# Mutating a minibinder against Cmr5

The target is the CRISPR type III-B/RAMP module-associated protein Cmr5.

Target sequence: MRPSIAQERAKHALNEIRKINNDNGRYSSDNKNKYASYVESLPATILANGLGQAMATLLAQAKGDKEDLHYVLYNSIQSWLCRDHSQAPYRNAEDLMEAIVNSSRETYIQAQMEALAYLEWLKKFAVAFFKKETVVEKEETS

Starting binder sequence: SEEEEAERKFLIAKRLLKEILKLLMGMGDEAGVERMVDIVREYFSDPNVDLDGFIEVLKKALKKAEEAAAAQ

All structures and outcomes described here are computed predictions, not experimental measurements.

## Round 1: F10Y

When F10Y was introduced into the binder's first helix, predicted binding held about steady. Tyrosine keeps the aromatic ring of phenylalanine and adds a hydroxyl. Neither the starting binder nor this variant could be placed reliably on Cmr5, so no contacts could be compared. The starting sequence remained the working design.

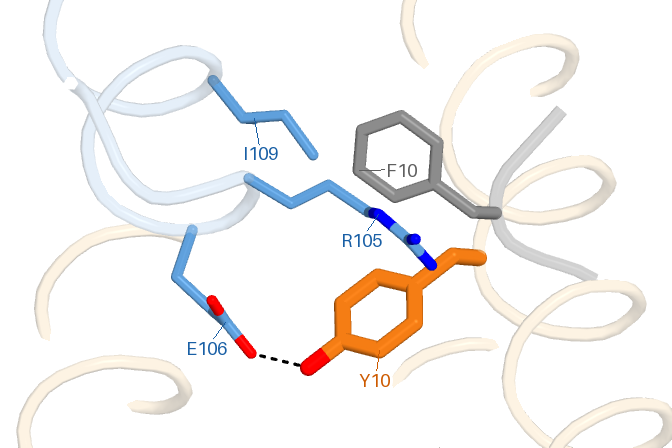
F10Y near target R105, E106 and I109, with the old side chain gray, the new one orange and target residues blue. Throughout, dashed lines are the polar contacts of just the one model drawn; only those that persist from model to model count as bonds in the text.

## Round 2: K22G

Predicted binding to the target after K22G was reduced, and the mutation was dropped. Glycine removed a long, charged side chain from the first helix. Its flexible backbone tends to destabilize helices, which may have mattered, but the binding position was uncertain both before and after.

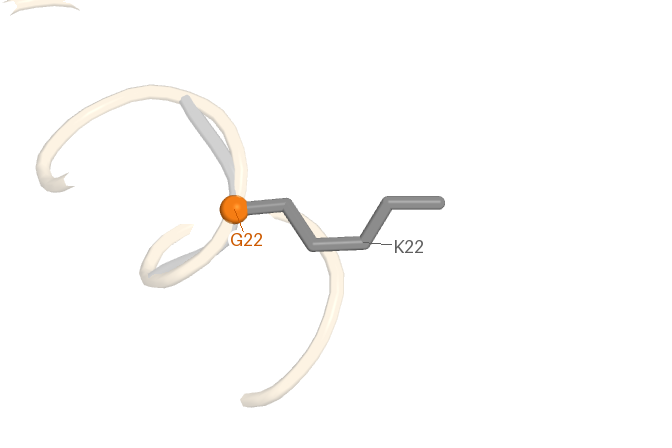
K22G, with the old binder overlaid on the new pose and no target residue close enough to draw.

## Round 3: R41V

R41V lowered the binder's predicted affinity. In the second helix, it exchanged a long, positively charged side chain for a short, branched one that cannot form salt bridges. With neither version docked convincingly, the loss could not be traced to a target partner. R41 stayed.

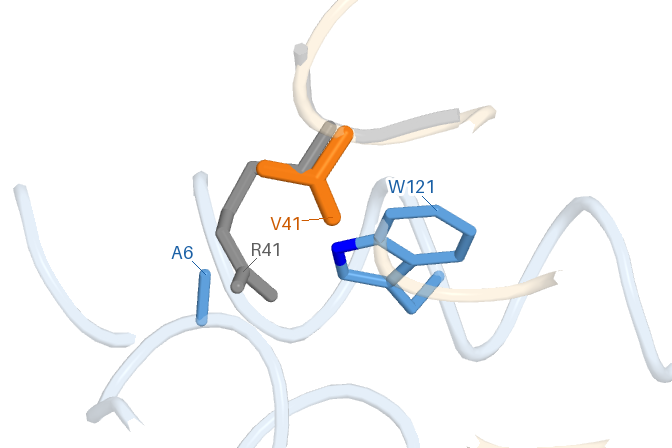
R41V near target A6 and W121, with the old binder overlaid on the new pose.

## Round 4: M25F

Consider M25F, in the first helix: relative to the working design, computed affinity fell. Both residues are hydrophobic, but methionine can bend to fit its surroundings, whereas phenylalanine needs room for a rigid ring. No dependable contacts showed whether that was the cause, and methionine was retained.

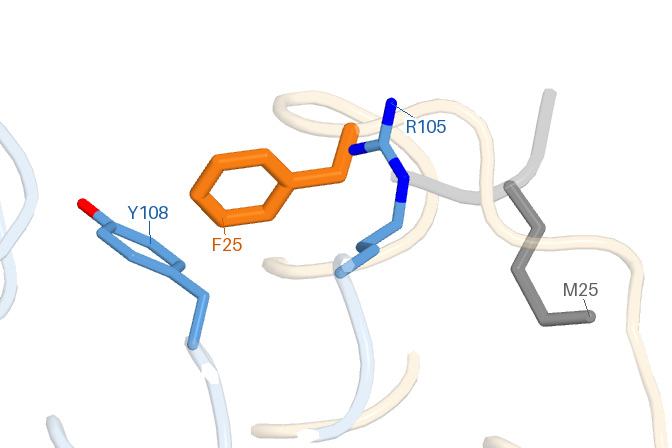
M25F near target R105 and Y108, with the old binder overlaid on the new pose.

## Round 5: V37I

V37I left predicted affinity for the target lower. Isoleucine is branched like valine and just one carbon larger, so this was a modest change to the second helix. The placement on Cmr5 remained unresolved and offered no explanation. The mutation was set aside.

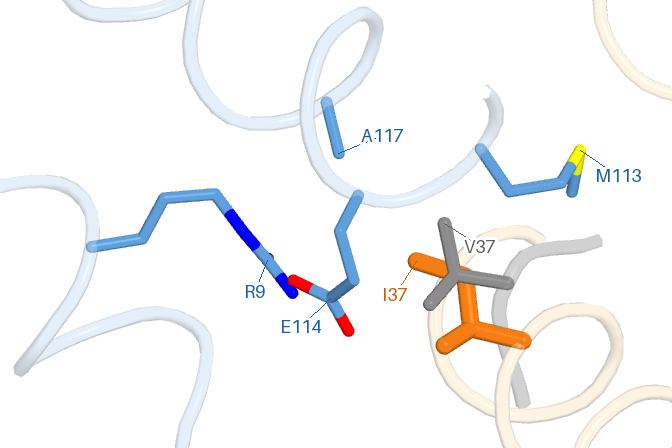
V37I near target R9, M113, E114 and A117.

## Round 6: V37W

The V37W variant showed reduced binding in the prediction and was not kept. Tryptophan put a far larger side chain at the same position, again without a trustworthy docking arrangement. Taken with V37I, this suggested that extra bulk was unhelpful here.

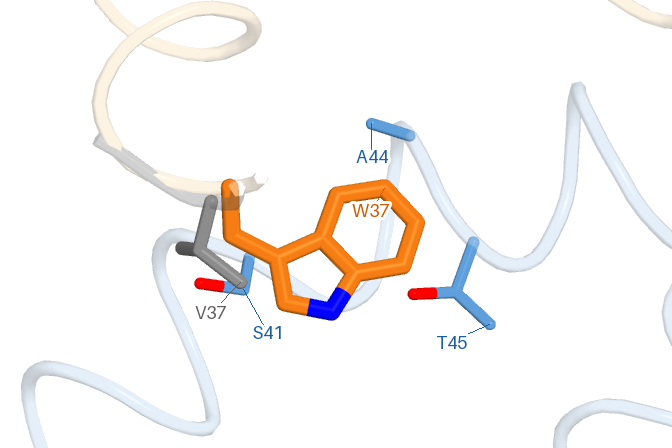
V37W near target S41, A44 and T45, with the old binder overlaid on the new pose.

## Round 7: L17F

Introducing L17F gave looser predicted binding. This first-helix position stayed hydrophobic but took on a broad, flat ring. A poorer fit was conceivable, either within the binder or against Cmr5, though the complexes were too uncertain to tell. The working design kept leucine.

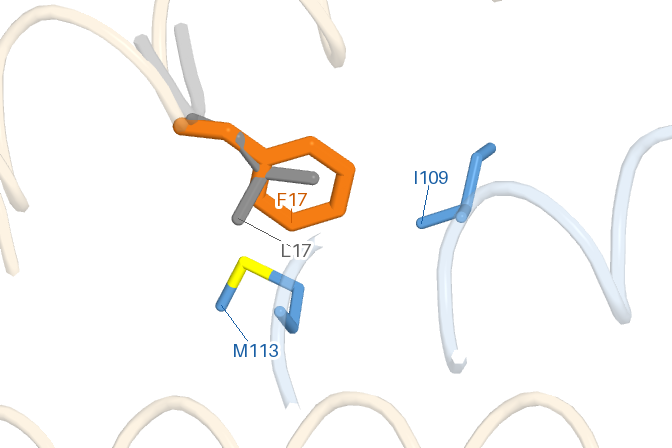
L17F near target I109 and M113.

## Round 8: E30K

After E30K, modelled binding to the target was weaker, so glutamate stayed. The mutation reversed a charge near the start of the second helix, which can turn attraction to a nearby group into repulsion. No such partner could be identified, because neither binder settled into a reliable position.

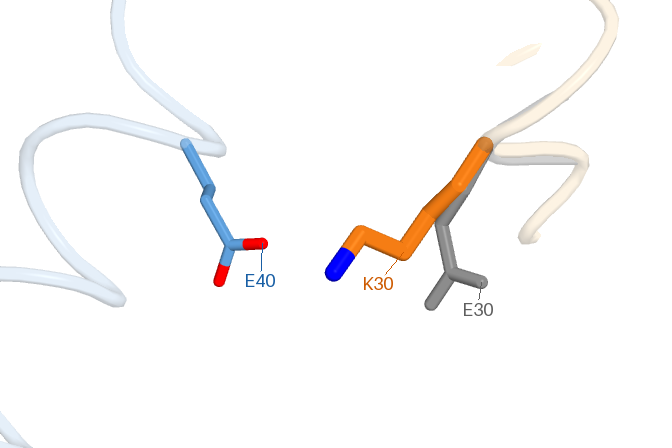
E30K near target E40, with the old binder overlaid on the new pose.

## Round 9: V37L

V37L lowered predicted affinity and was discarded. Leucine generally suits a helix better than valine does, yet it fared like isoleucine and tryptophan. The larger hydrophobic residues had all lost ground at position 37, pointing to a possible size limit, though there was still no firm interface in which to check it.

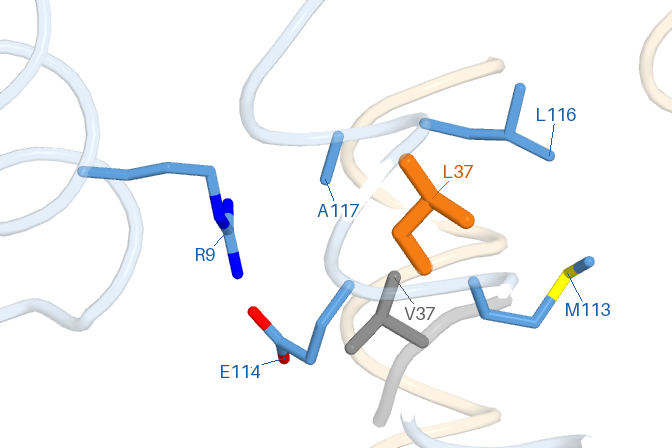
V37L near target R9, M113, E114, L116 and A117.

## Round 10: E7Y+F44M

Consider the pair E7Y+F44M: compared with the working design, expected affinity was lower. The first helix traded a negative charge for an aromatic ring, while the second traded a ring for a flexible chain. Without credible contacts, this round could not divide the loss between them. Neither was carried forward.

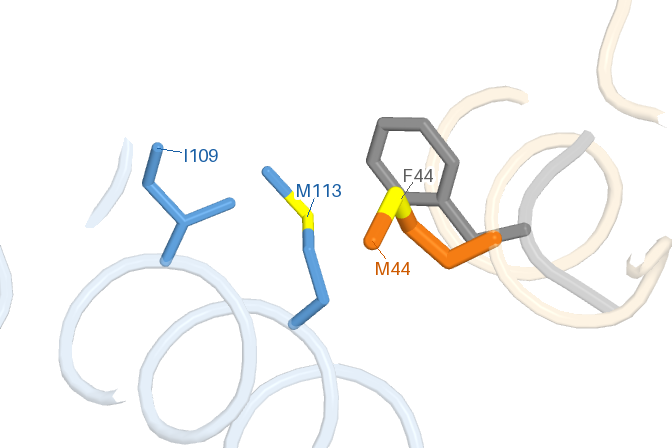
F44M near target I109 and M113, with the old binder overlaid on the new pose.

## Round 11: A6I

According to the prediction, A6I left affinity for the target lower. Alanine is small and favors helices, while isoleucine adds bulk close to the backbone, here early in the first helix. How either binder met Cmr5 was unclear, leaving the result unexplained. Alanine remained.

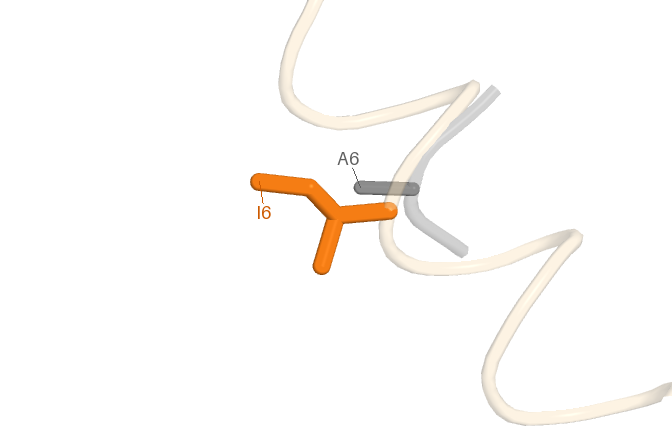
A6I, with the old binder overlaid on the new pose and no target residue close enough to draw.

## Round 12: L17K

The L17K variant showed weaker computed binding and was dropped. Lysine brought a charge to a hydrophobic position in the first helix. Since phenylalanine had also fared worse, both leucine's shape and its nonpolar character may have mattered, although no reliable complex supported that inference.

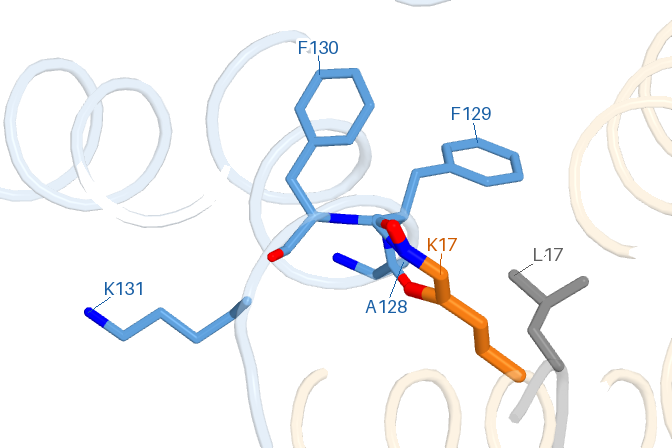
L17K near target A128, F129, F130 and K131, with the old binder overlaid on the new pose.

## Round 13: E7Y

With E7Y introduced alone, predicted binding was looser, and E7 was retained. The docking was again too uncertain to explain why. This round did show that tyrosine was unfavorable without F44M, so the loss in round 10 was no proof against methionine at position 44.

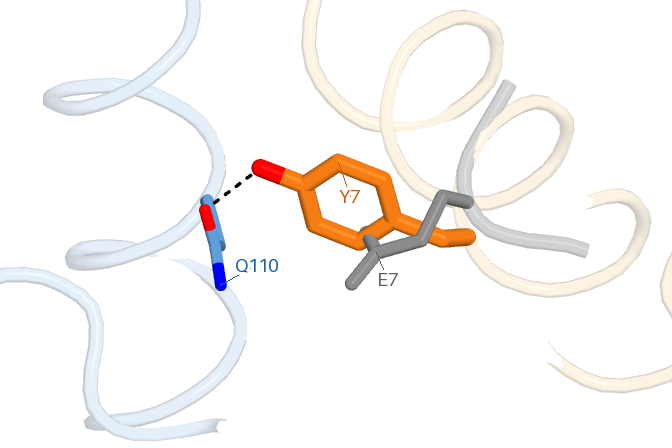
E7Y near target Q110, with the old binder overlaid on the new pose.

## Round 14: A6V

Predicted binding after A6V was essentially unchanged. Valine is branched like isoleucine but smaller, so position 6 may have tolerated only a little added bulk. The variant still lacked a well-defined place on Cmr5, and the starting sequence continued as the working design.

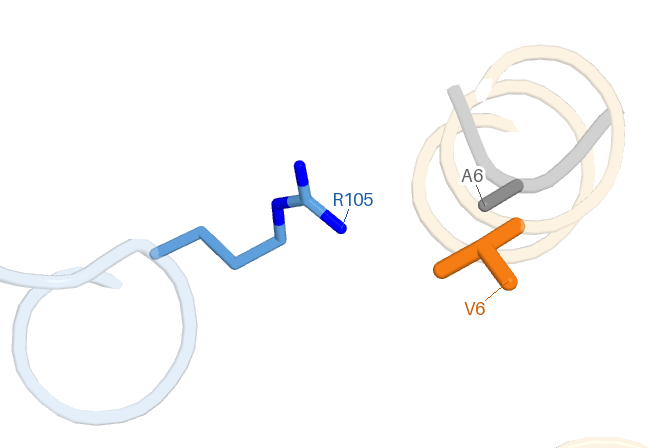
A6V near target R105.

## Round 15: E3K+K22I

E3K+K22I raised predicted affinity sharply, and the pair became part of the working design. Where the starting binder had no dependable placement, this one had a defined interface. The mutated residues, both in the first helix, contributed little to it directly: K3 held no consistent contact with the target, and I22 only grazed target L47.

These sparse contacts did not explain so large a gain. Isoleucine may have offered a more compatible neighbor for the hydrophobic L47, and K3 may have eased repulsion within the binder's glutamate-rich N-terminus. Neither mutation was tested alone, so the credit belonged to the pair.

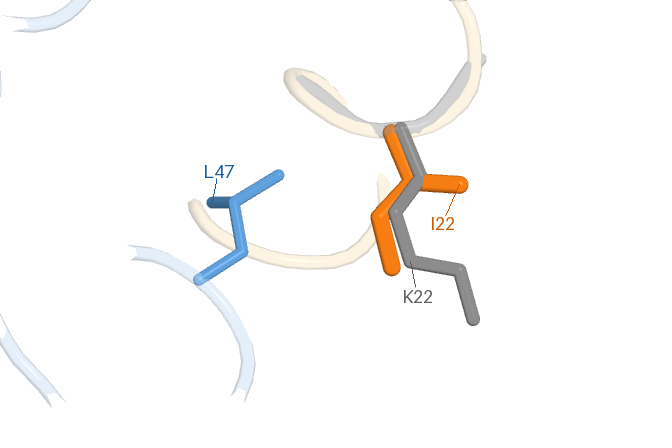
K22I near target L47.

## Round 16: R41G

Consider R41G: against the new working design, predicted affinity fell steeply. In the second helix, binder R41 had formed a salt bridge with target E114 and rested against Q87 in a target loop, despite lying near the like charge of target R9. With glycine, the binder lost its reliable placement altogether.

Glycine removed the charge and the reach of arginine, and may also have loosened the helix. Valine had been unfavorable here too, on the starting sequence, consistent with a need for a long, positive side chain. R41 was kept.

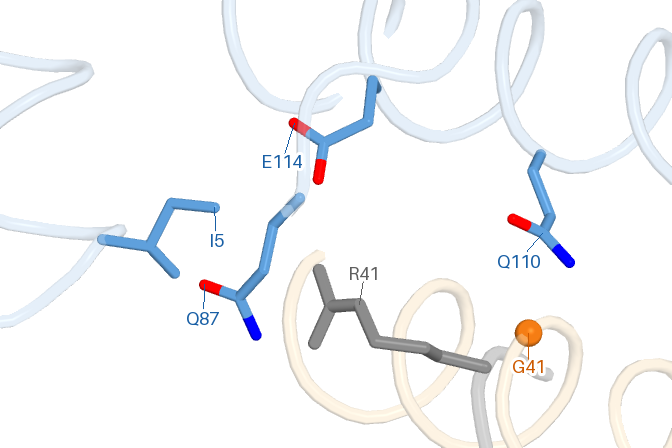
R41G near target I5, Q87, Q110 and E114, with the variant overlaid on the earlier design's pose.

## Round 17: E30M

E30M left predicted affinity higher and joined the working design. Binder E30 had lain against target E120 and K124, forming a salt bridge with the lysine. M30 gave up that bridge, kept contact with both residues and also reached target W121. Elsewhere, binder L17 gained contact with target I109 and binder V40 with target Q110, while binder F10 and K14 lost touch with I109.

Among these mixed charges, either glutamate or lysine would face a like-charged neighbor. Neutral methionine could instead lie along the tryptophan ring and the hydrocarbon stems of the charged residues. That may explain why it helped when E30K, in the earlier background, had not.

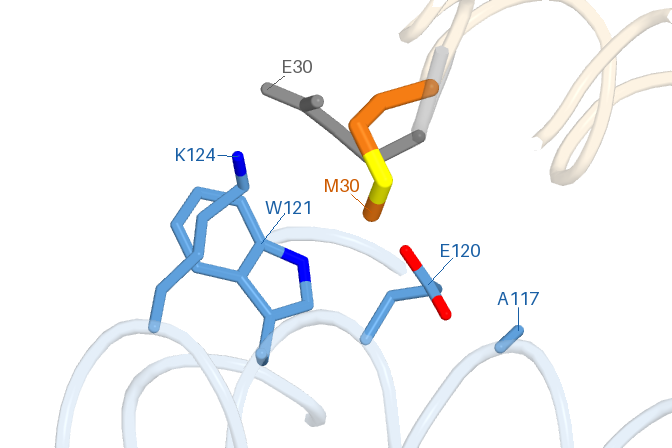
E30M near target A117, E120, W121 and K124.

## Round 18: V37S

The V37S variant showed improved predicted binding and became the working design. Binder V37 had pressed against target M113 and E114. Serine kept the contact with M113 and added hydrogen bonds to the backbone of both residues, as well as to the E114 side chain. Binder F10 regained target I109, and binder V33 shifted from target A117 to L116 and E120.

The position appeared to lie close to the target's backbone, where a small hydroxyl-bearing residue could find polar partners. This also fitted the earlier losses with isoleucine, leucine and tryptophan, although those were tested on the starting sequence.

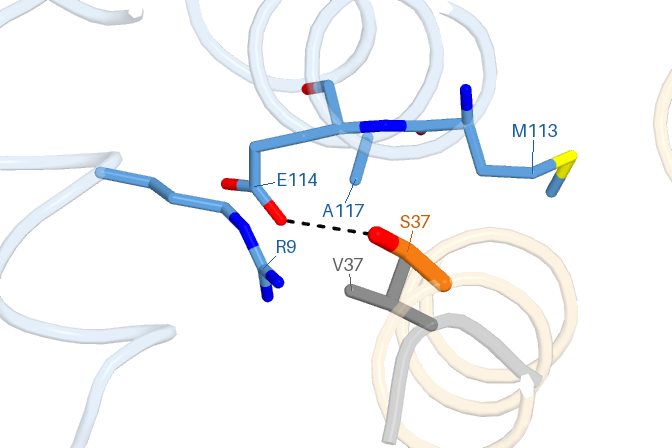
V37S near target R9, M113, E114 and A117.

## Round 19: F10E+I22W

Introducing F10E+I22W made predicted binding far looser, and both mutations were dropped. Binder F10 had nestled against target R105 and I109, while binder I22 had only brushed target L47. After these changes to the first helix, the complex could no longer be modelled with confidence.

Glutamate might have paired with R105, but it could not cover the hydrophobic I109 as an aromatic ring could. Tryptophan may have been too bulky at the edge of the interface. Either mutation, or both, could have caused the loss.

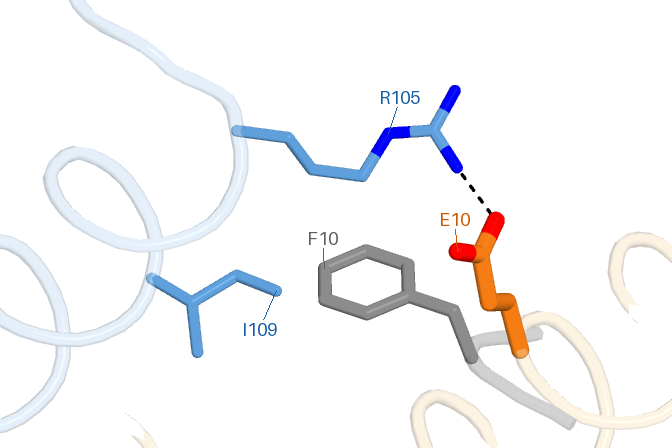
F10E near target R105 and I109.

## What the predictions favor against Cmr5

The best design was the one from round 18, carrying E3K+K22I+E30M+V37S. It had a confidently modelled interface and far better predicted binding than the start.

Final binder sequence: SEKEEAERKFLIAKRLLKEILILLMGMGDMAGVERMSDIVREYFSDPNVDLDGFIEVLKKALKKAEEAAAAQ

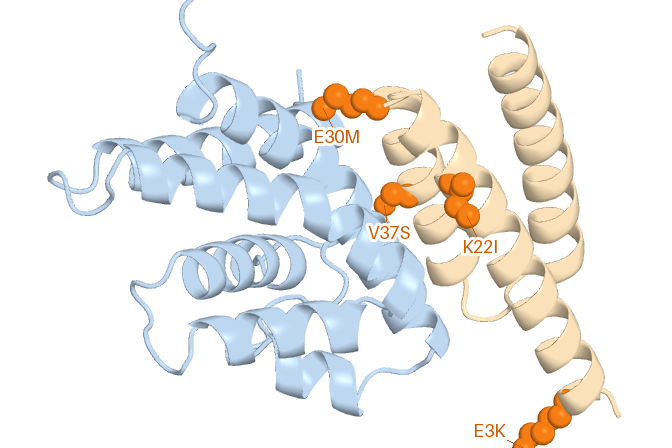
The final complex, with the target pale blue, the binder pale orange and side chains that differ from the start shown as orange spheres.

The predictions favored hydrophobic coverage of a largely helical face of Cmr5. From the binder's first helix, F10 met target R105 and I109, L17 met I109 and M113, L21 met L47 and M113, and M25 met P43 and L47. From the second, V33 lay against target L116 and E120, V40 against I109, Q110 and M113, and F44 against E106, I109 and Q110, with a backbone hydrogen bond to Q110. Neutral, flexible methionine suited binder position 30, beside target E120, W121 and K124.

Polar residues were favored where they had specific partners. Binder position 37 preferred a small side chain able to hydrogen-bond with target M113 and E114, and position 41 a long, positive one reaching E114. Binder E34 and D38 formed salt bridges with target R9, and E34 also hydrogen-bonded to target W121, though neither was varied.

Overall, the predictions favored keeping K3 and I22 together, an aromatic ring at binder position 10, leucine at 17 and methionine at 25. They argued against larger hydrophobic residues at 37, a charge at 30, glycine at 22, glycine or valine at 41, isoleucine at 6, tyrosine at 7 and the pair F10E+I22W. The lessons from positions 30, 37 and 41 rested on the clearest structural evidence, since the early rounds lacked a reliable interface.